# Substitutions in a nanobody modelled against a DICT domain-containing protein

The target was a DICT domain-containing protein from Haloplanus aerogenes.

Target sequence: MISRYIEQLAWQHESGRLRSSFQRLSRLDDERGTRDVYRTLGETDLNVHVYGVPDWLPPKTFPGVIHAGYHGEFRSSWFVVFHSEAADARTAALVAERVDTNEWEALWTFDDERVRAVNRYIERSL

Starting nanobody (numbered sequentially, not by an antibody scheme): QVQLVESGGGLVQTGGSLRLSCAASGRTDSIYYVGWFRQAPGKEREFVSSIYWRLGNTFYANSVKGRFTISRDNAKNTVYLQMNSLKAEDTAVYYCAALLSEDRSKRKPEYYNYWGQGTQVTVSS

Predicted structure:
């Protein structure tokens, strides 16, 4: 899975910023694989940011910043984005958007300028 | 530019409590994290706690979890460190610092851009 690859890339660097959407925040607890991944990422120096509809809220001990909302972007987009200022860091983004009922368009990139653009979009929209 | 002013240090007995304050001014909209660090004589500065400025999420070193609480008063641009159940090993100069990047570790002092002058905390038996 490209999304798990990006999470692993971030974990290997141990610093930088990881932004991940879940559509529903409860996926951080309901899925053992996801729960274990984000616990492990929280043991690093990464700045982890998670996004989703707040059908459940992580405990205060959650090792990341929680972004919660109900507007359409939380429901209609999916992303995993890693960026670091380190010269040797391999940055990456996976972004998917709903374009119709049951239809998604996705892209992924390792291009630093495109990853930066995705991060700017997330900062403005969520 | 960000300015940080600490207060609240002092002498306290083992098991006691103390609350440190860090008042932030200037371009505070540029802050992503405010952290507390401490330095004992002959040791390197070590991470104590940090708070994500905008949303208030908190992070702690293992040595202080359950005893220390970081919080923010948004109206005053002030960050607090409530220190309970103090131990002799908590004796140090405590510094607040501001991190203006989300791409850097919030636990490493070398990435923090602005620093207060420090306040002494001494825990005696």
């Amino acid at each position: 899975m490209i999304s798990r690859y990006i999470e692993q890339l971030a974990w290997q660097h141990e610093s930088g910023r990881l932004r991940s959407s879940f559509q529903r925040l409860s996926r951080l607890d309901d899925e053992r694989g996801t729960r274990d991944v984000y616990r492990t990422l929280g043991e690093t120096d990464l700045n982890v940011h998670v996004y989703g509809v707040p059908d459940w809220l992580p405990p205060k001990t959650f090792p990341g910043v929680i972004h919660a909302g109900y507007h359409g972007e939380f429901r209609s987009s999916w992303f995993v984005v890693f960026h670091s200022e380190a010269a040797d860091a391999r940055t990456a983004a996976l972004v998917a958007e709903r374009v119709d009922t049951n239809e998604w368009e996705a892209l992924w990139t390792f291009d630093d300028e495109r990853v930066r653009a995705v991060n700017r979009y997330i900062e403005r929209s969520l | 530019q960000v300015q940080l002013v600490e207060s609240g240090g002092g002498l306290v007995q083992t098991g006691g409590s103390l609350r440190l304050s860090c008042a932030a001014s200037g371009r505070t909209d540029s802050i992503y994290y405010v952290g507390w660090f401490r330095q004992a004589p002959g040791k390197e500065r070590e991470f104590v706690s940090s708070i994500y400025w905008r949303l208030g999420n908190t992070f702690y070193a293992n040595s202080v979890k359950g005893r220390f609480t970081i919080s923010r008063d948004n109206a005053k641009n002030t960050v607090y460190l409530q220190m309970n159940s103090l131990k002799a090993e908590d004796t140090a100069v405590y510094y607040c610092a501001a991190l203006l990047s989300e791409d850097r570790s919030k636990r490493k002092p070398e990435y923090y851009n602005y620093w207060g002058q420090g306040t002494q905390v001494t825990v005696s038996s």

All structures and effects on binding described here were computed from models of the complex, and none was measured.

## 1. Positions 102, 104 and 108

The first mutant changed the binder's CDR3 from E to R at position 102, R to Q at position 104 and K to R at position 108. It ranked worse than the starting design. The substitutions reversed one charge, removed another and conserved the third. Neither design could be placed reliably on the target, so no contacts were available to explain the difference. The starting design remained the running best.

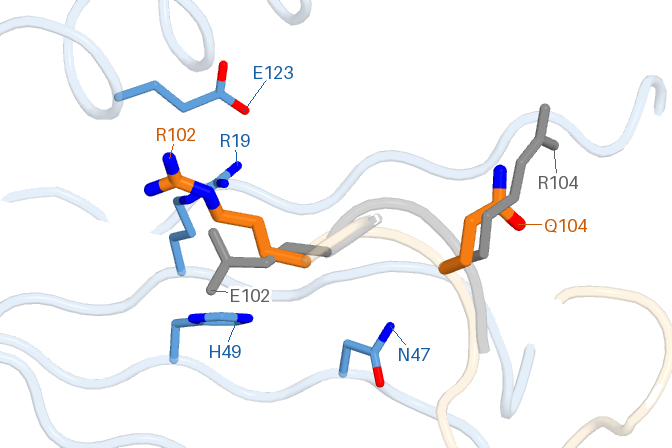
E to R at position 102 and R to Q at position 104 near target R19, N47, H49 and E123, with the old binder laid onto the new pose (old side chains gray, new ones orange, target residues blue). These views use one predicted model apiece and draw its polar contacts as dashes; the description keeps to bonds found in a majority of the models.

## 2. Positions 55, 59 and 103

This mutant combined L to I at position 55 and F to V at position 59, both in CDR2, with D to S at position 103 in CDR3. It came out behind in the prediction. CDR2 acquired β-branched side chains and lost an aromatic ring, while CDR3 lost a carboxylate. The binding mode remained uncertain, and the loss could not be assigned to any one substitution. None was kept.

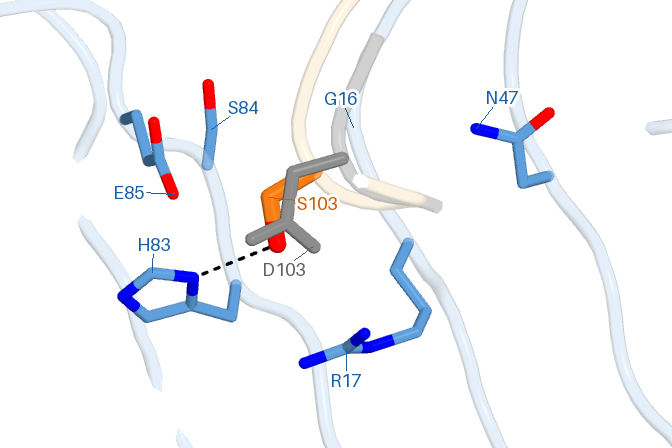
D to S at position 103, shown with target G16, R17, N47, H83, S84 and E85.

## 3. Positions 33, 52 and 57

Y to N at position 33 in CDR1 was made together with Y to S at position 52 and N to D at position 57 in CDR2. The result was a predicted loss. Large aromatic side chains, which often supply packing surface in antibody interfaces, gave way to small polar ones, and a negative charge was added. Without a dependable model of either complex, the cause stayed unresolved. The starting design was retained.

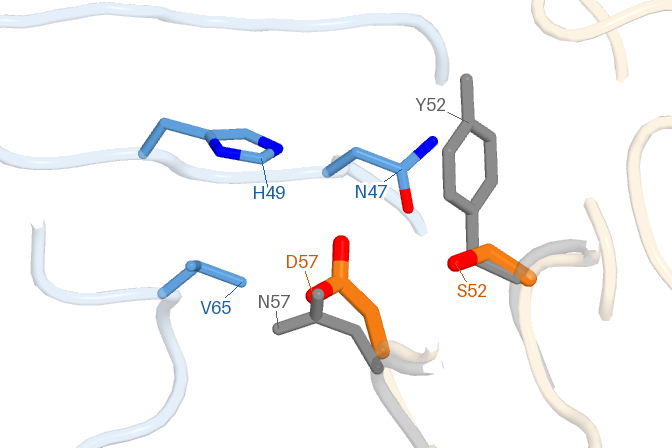
N to D at position 57 and Y to S at position 52 near target N47, H49 and V65, with the old binder laid onto the new pose.

## 4. Positions 33, 52 and 54

The binder received Y to D at position 33, Y to E at position 52 and R to W at position 54. The mutant was expected to be a weaker binder than the starting design. Exchanging the tyrosines for acids and the arginine for a bulky indole made CDR1 and CDR2 considerably more negative. Its placement on the target was again too uncertain to interpret, and the substitutions were dropped.

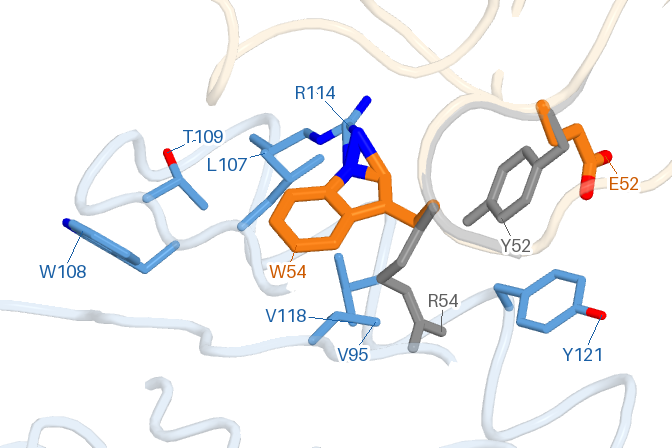
R to W at position 54 and Y to E at position 52, shown with target residues including L107, W108, R114 and Y121 and with the old binder laid onto the new pose.

## 5. Position 104

R to Y at position 104 in CDR3 left the ranking essentially unchanged. A neutral aromatic side chain replaced a flexible cation, but neither version had a well-defined binding mode. The tie therefore said little about what this position would need in a formed interface. The starting design stayed the running best.

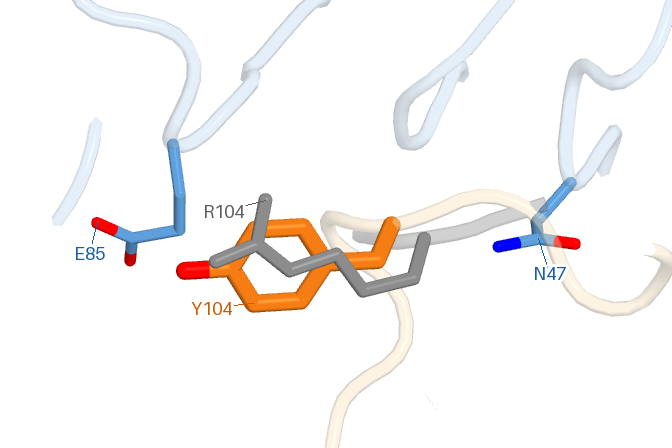
R to Y at position 104, shown with target N47 and E85.

## 6. Position 102

E to D at position 102 in CDR3 produced a large predicted gain. With E102, the nanobody had no reliable placement. With D102, a defined complex emerged in which the aspartate lay against target R17 and H49, hydrogen-bonded to H49, and used its backbone to hydrogen-bond to N47.

All of these target residues lie in β-strands. Aspartate carries the same charge as glutamate but is one methylene shorter, so reach probably mattered. The shorter side chain may have allowed the carboxylate to meet H49 while the loop backbone stayed close to N47. This mutant became the running best.

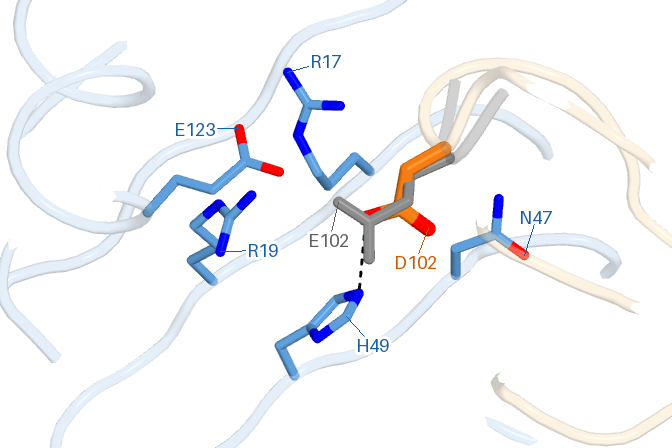
E to D at position 102, shown with target R17, R19, N47, H49 and E123.

## 7. Position 102

With D to Y at position 102, the mutant ranked far worse than the running best. D102 had sat against target R17 and H49 and formed hydrogen bonds with H49 and N47, whereas the tyrosine version could not be positioned with confidence. Tyrosine can hydrogen-bond, but it is neutral and much larger. Together with the glutamate result, this suggested a site suited to a short acidic side chain. D102 was kept.

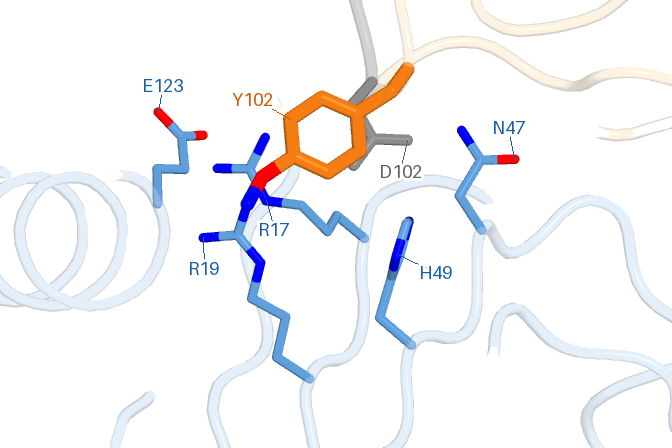
D to Y at position 102, shown with target R17, R19, N47, H49 and E123.

## 8. Position 59

F to I at position 59 in CDR2 came out far behind in the prediction. The ring of F59 had rested on G64 in a target loop, and with isoleucine the complex was no longer well defined. Glycine has no side chain and leaves its backbone accessible to a flat ring. Branched isoleucine probably covered that surface poorly, despite also being hydrophobic. The running best was unchanged.

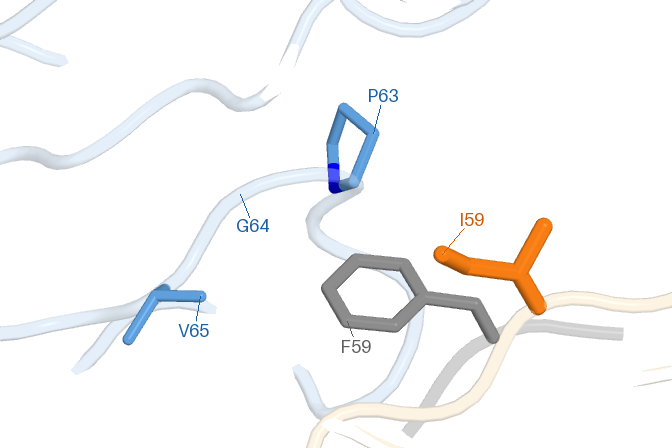
F to I at position 59, shown with target P63, G64 and V65.

## 9. Positions 34, 57 and 103

This mutant carried V to M at position 34 in CDR1, N to R at position 57 in CDR2 and D to E at position 103 in CDR3. It was expected to be a stronger binder than the running best.

Position 34 made no persistent contact with the target in either form. Binder N57 had hydrogen-bonded to the backbone of target G64 and touched V65. R57 preserved those contacts, added hydrogen bonds to the backbone of target P59, K60 and F62, and lay against K60. A long side chain ending in several hydrogen-bond donors suits the exposed carbonyls of such a loop.

Binder D103 had contacted target R17 and E85 and hydrogen-bonded to H83. The longer E103 kept these interactions and added a salt bridge with R17, packing against H83 and S84, and a hydrogen bond to the E85 backbone. It still lay close to the like charge of E85.

Elsewhere, binder F59 gained contact with target V65, and binder R104 and K108 formed salt bridges with target E85 and D45, respectively. Binder K106 lost its hydrogen bond to the backbone of target L46. The gain could not be apportioned among the substitutions, and all three were carried forward in the new running best.

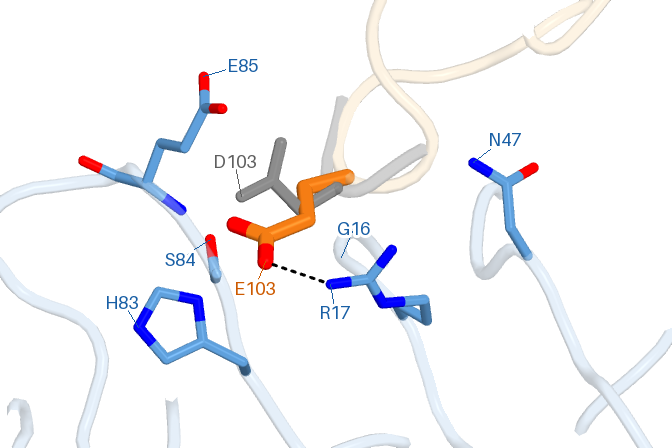
D to E at position 103, shown with target G16, R17, N47, H83, S84 and E85.

## 10. Positions 55, 59 and 103

L to T at position 55, F to M at position 59 and E to Q at position 103 together gave a large predicted loss. In the running best, binder L55 had packed against target V65 and H67, F59 had covered G64 and V65, and E103 had paired with R17. The mutant had no trustworthy binding mode.

Threonine offers less nonpolar surface than leucine, methionine lacks a ring, and glutamine cannot form a salt bridge. Any of these could have contributed, and the substitutions were discarded.

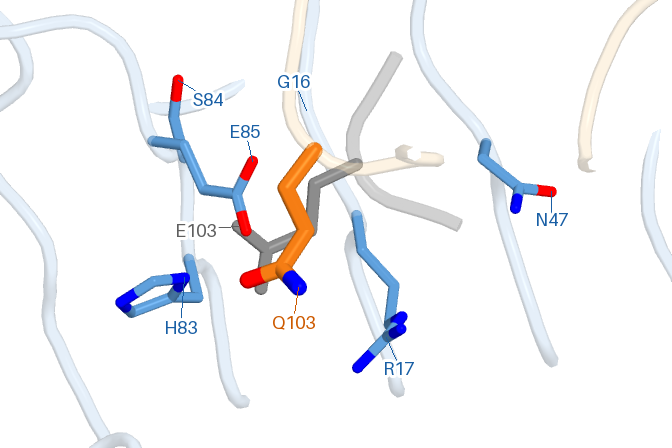
E to Q at position 103, shown with target G16, R17, N47, H83, S84 and E85.

## 11. Position 104

The mutant with R to E at position 104 ranked far worse. Its backbone hydrogen bond to target N47 survived, but the salt bridge from R104 to target E85 did not. Binder E103 also lost its hydrogen bond to the E85 backbone, and binder K108 lost its salt bridge with target D45.

New contacts from binder D102, K106 and R107 to target N47, L46 and D45, respectively, did not compensate. With E103 already near target E85, another acid probably added repulsion where arginine had offered attraction. The earlier indifference of this position to tyrosine had been seen in a design without a defined interface. R104 was retained.

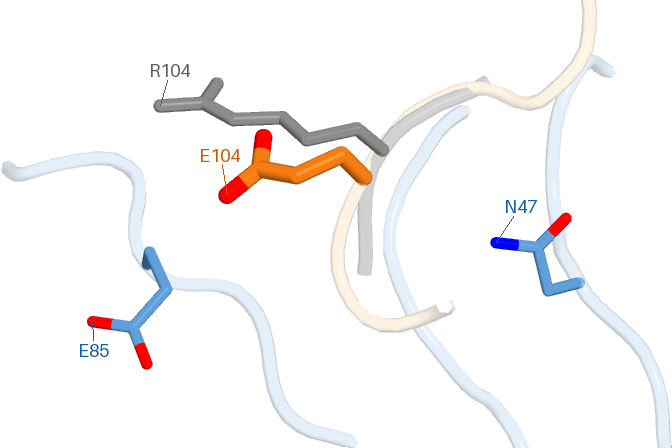
R to E at position 104, shown with target N47 and E85.

## 12. Position 52

Y to E at position 52 in CDR2 was expected to give a much weaker binder. Y52 had packed against target H49 and V65, and the glutamate version could not be docked reliably. The ring probably provided a broad surface spanning the histidine and the nonpolar valine, which a flexible, charged side chain could not replace. Earlier mutants lacking Y52 had also fallen behind, although they carried other substitutions. The tyrosine stayed.

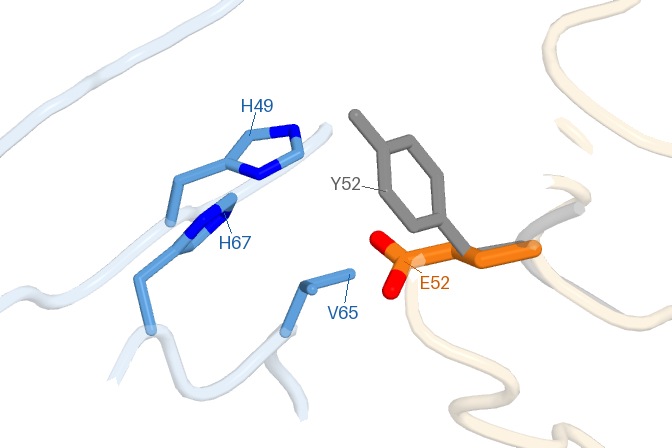
Y to E at position 52 near target H49, V65 and H67, with the mutant laid onto the earlier design's pose.

## 13. Position 59

F to W at position 59 came out ahead in the prediction. F59 had packed against target G64 and V65. W59 kept the V65 contact and, in place of the G64 packing, hydrogen-bonded to the backbone of target P63. Nearby, binder R57 gave up its contacts with target P59 and K60.

Tryptophan retains a flat aromatic face and adds an NH donor, which probably suited a nonpolar patch bordered by backbone carbonyls. This reading also fitted the losses in mutants with valine, isoleucine or methionine here. The W59 mutant became the running best.

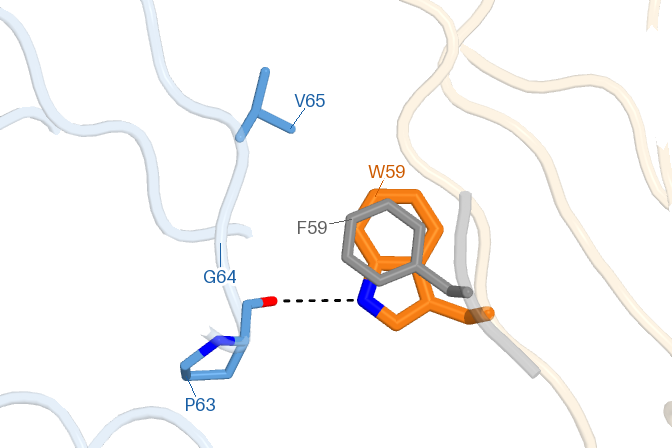
F to W at position 59, shown with target P63, G64 and V65.

## 14. Positions 33, 55 and 104

Y to I at position 33 was combined with L to I at position 55 and R to F at position 104. A large predicted loss followed. Binder Y33 had packed against target N47, which I33 only grazed. I55 kept the contact with target V65 but lost the one with H67. F104 retained the backbone hydrogen bond to N47, but merely rested against target E85 where arginine had formed a salt bridge.

Binder Y32, R54 and W59 also lost interactions with target E123, H67 and P63, respectively. Binder Y52 gained a hydrogen bond to target H49, while R57 and D102 gained packing against P63 and N47. With changes in every CDR, no single cause could be identified, and the running best was retained.

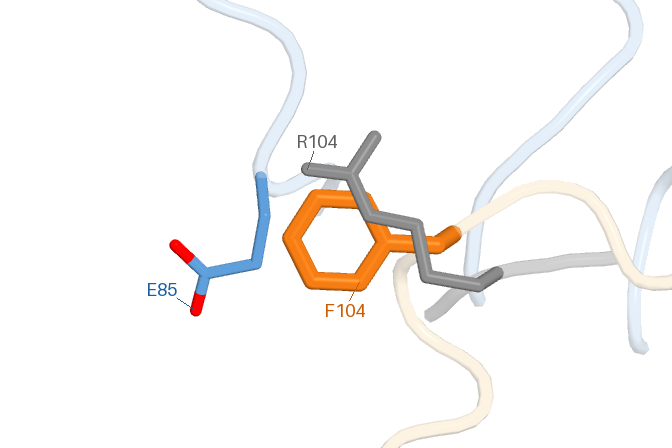
R to F at position 104, shown with target E85.

## 15. Position 54

R to G at position 54 in CDR2 ranked worse than the running best. R54 had hydrogen-bonded to target H67, whereas G54 made no lasting contact. Losing that bond was a likely cause, and glycine may also have loosened the loop. The penalty was smaller than those for the single substitutions at positions 52 and 102, suggesting a supporting role. R54 was kept.

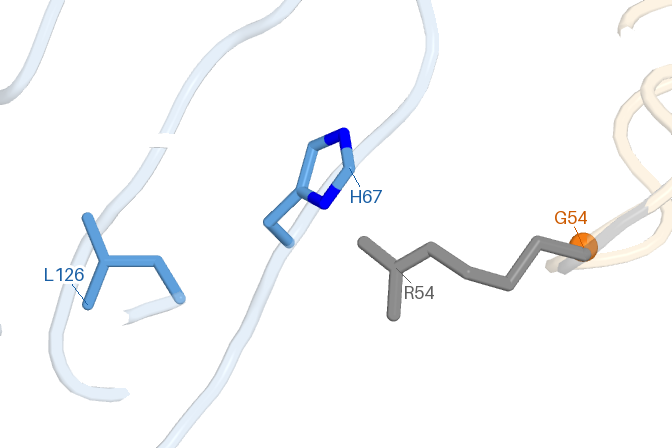
R to G at position 54, shown with target H67 and L126.

## 16. Position 32

Y to L at position 32 in CDR1 put the mutant far behind in the prediction. Y32 had both packed against and hydrogen-bonded to E123 in a target helix, while L32 had no stable contact. Binder D102 also lost a salt bridge that it made with target R17 in the running best, although binder R57 gained contact with target P63.

Leucine lacks both the reach and the hydroxyl of tyrosine. The accompanying change at D102 suggested that Y32 also helped hold CDR3 in register. The substitution was not adopted.

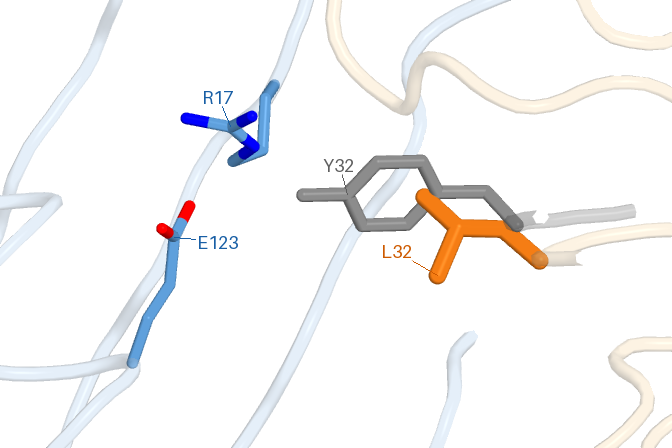
Y to L at position 32, shown with target R17 and E123.

## 17. Positions 32, 57 and 102

This mutant combined Y to L at position 32, R to T at position 57 and D to I at position 102. It was expected to be a far weaker binder, and its placement on the target became uncertain.

The substitutions removed the hydroxyl that bonded to target E123, the guanidinium that reached the backbone of F62 and G64, and the carboxylate that engaged R17 and H49. Leucine at position 32 had already been costly alone, so the contributions of the other substitutions could not be separated. The running best was unchanged.

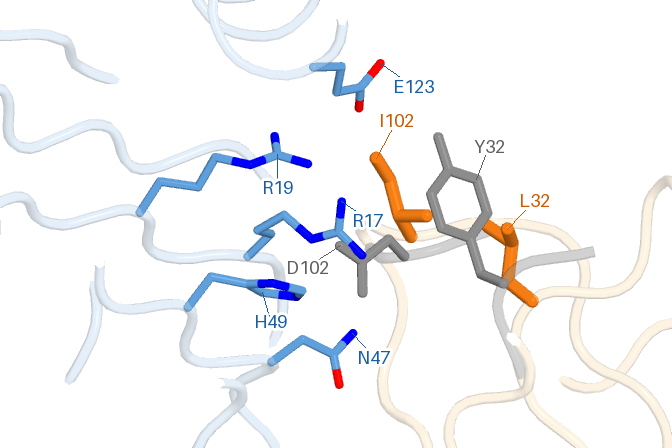
D to I at position 102 and Y to L at position 32, shown with target R17, R19, N47, H49 and E123.

## Overall best design

Mutant 13 was the best design. It ranked far better than the starting nanobody and had a confidently modelled interface. It carried V to M at position 34, N to R at position 57, F to W at position 59, E to D at position 102 and D to E at position 103.

Final sequence: QVQLVESGGGLVQTGGSLRLSCAASGRTDSIYYMGWFRQAPGKEREFVSSIYWRLGRTWYANSVKGRFTISRDNAKNTVYLQMNSLKAEDTAVYYCAALLSDERSKRKPEYYNYWGQGTQVTVSS

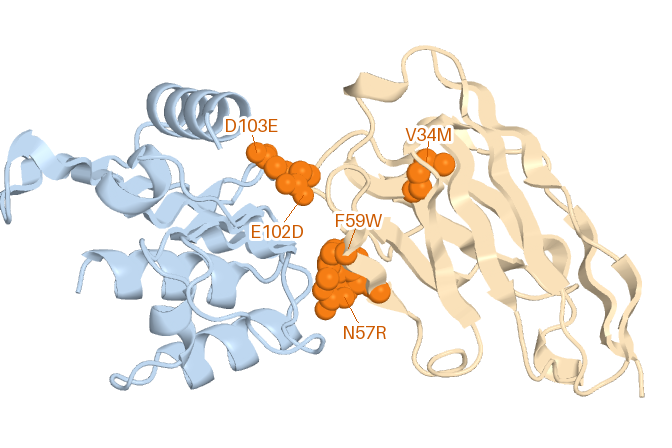
The whole final complex, with the target in pale blue, the binder in pale orange and side chains that differ from the start as orange spheres.

## What the predictions favored

In CDR3, the predictions favored a short acid at position 102, facing target R17 and H49. Glutamate at position 103 reached R17 and H83, although it was only tested alongside other substitutions. A positive side chain at position 104 complemented target E85. Binder S105 and K106 added hydrogen bonds to target D45 and N47 but were never varied.

In CDR2, the favored surface was aromatic and nonpolar around target V65, supplied by Y52, L55 and W59. Hydrogen-bond donors bordered it, with W59 and R57 addressing the target backbone from F62 to G64 and R54 addressing H67. In CDR1, Y32 provided a ring and a hydroxyl for target E123, while Y33 packed against N47. The evidence for Y33, L55 and R57 came only from combined mutants.

The predictions argued against a longer or bulkier side chain at position 102, an acid at position 52 or 104, an aliphatic replacement for the ring at position 32 or 59, and removal of the side chain at position 54.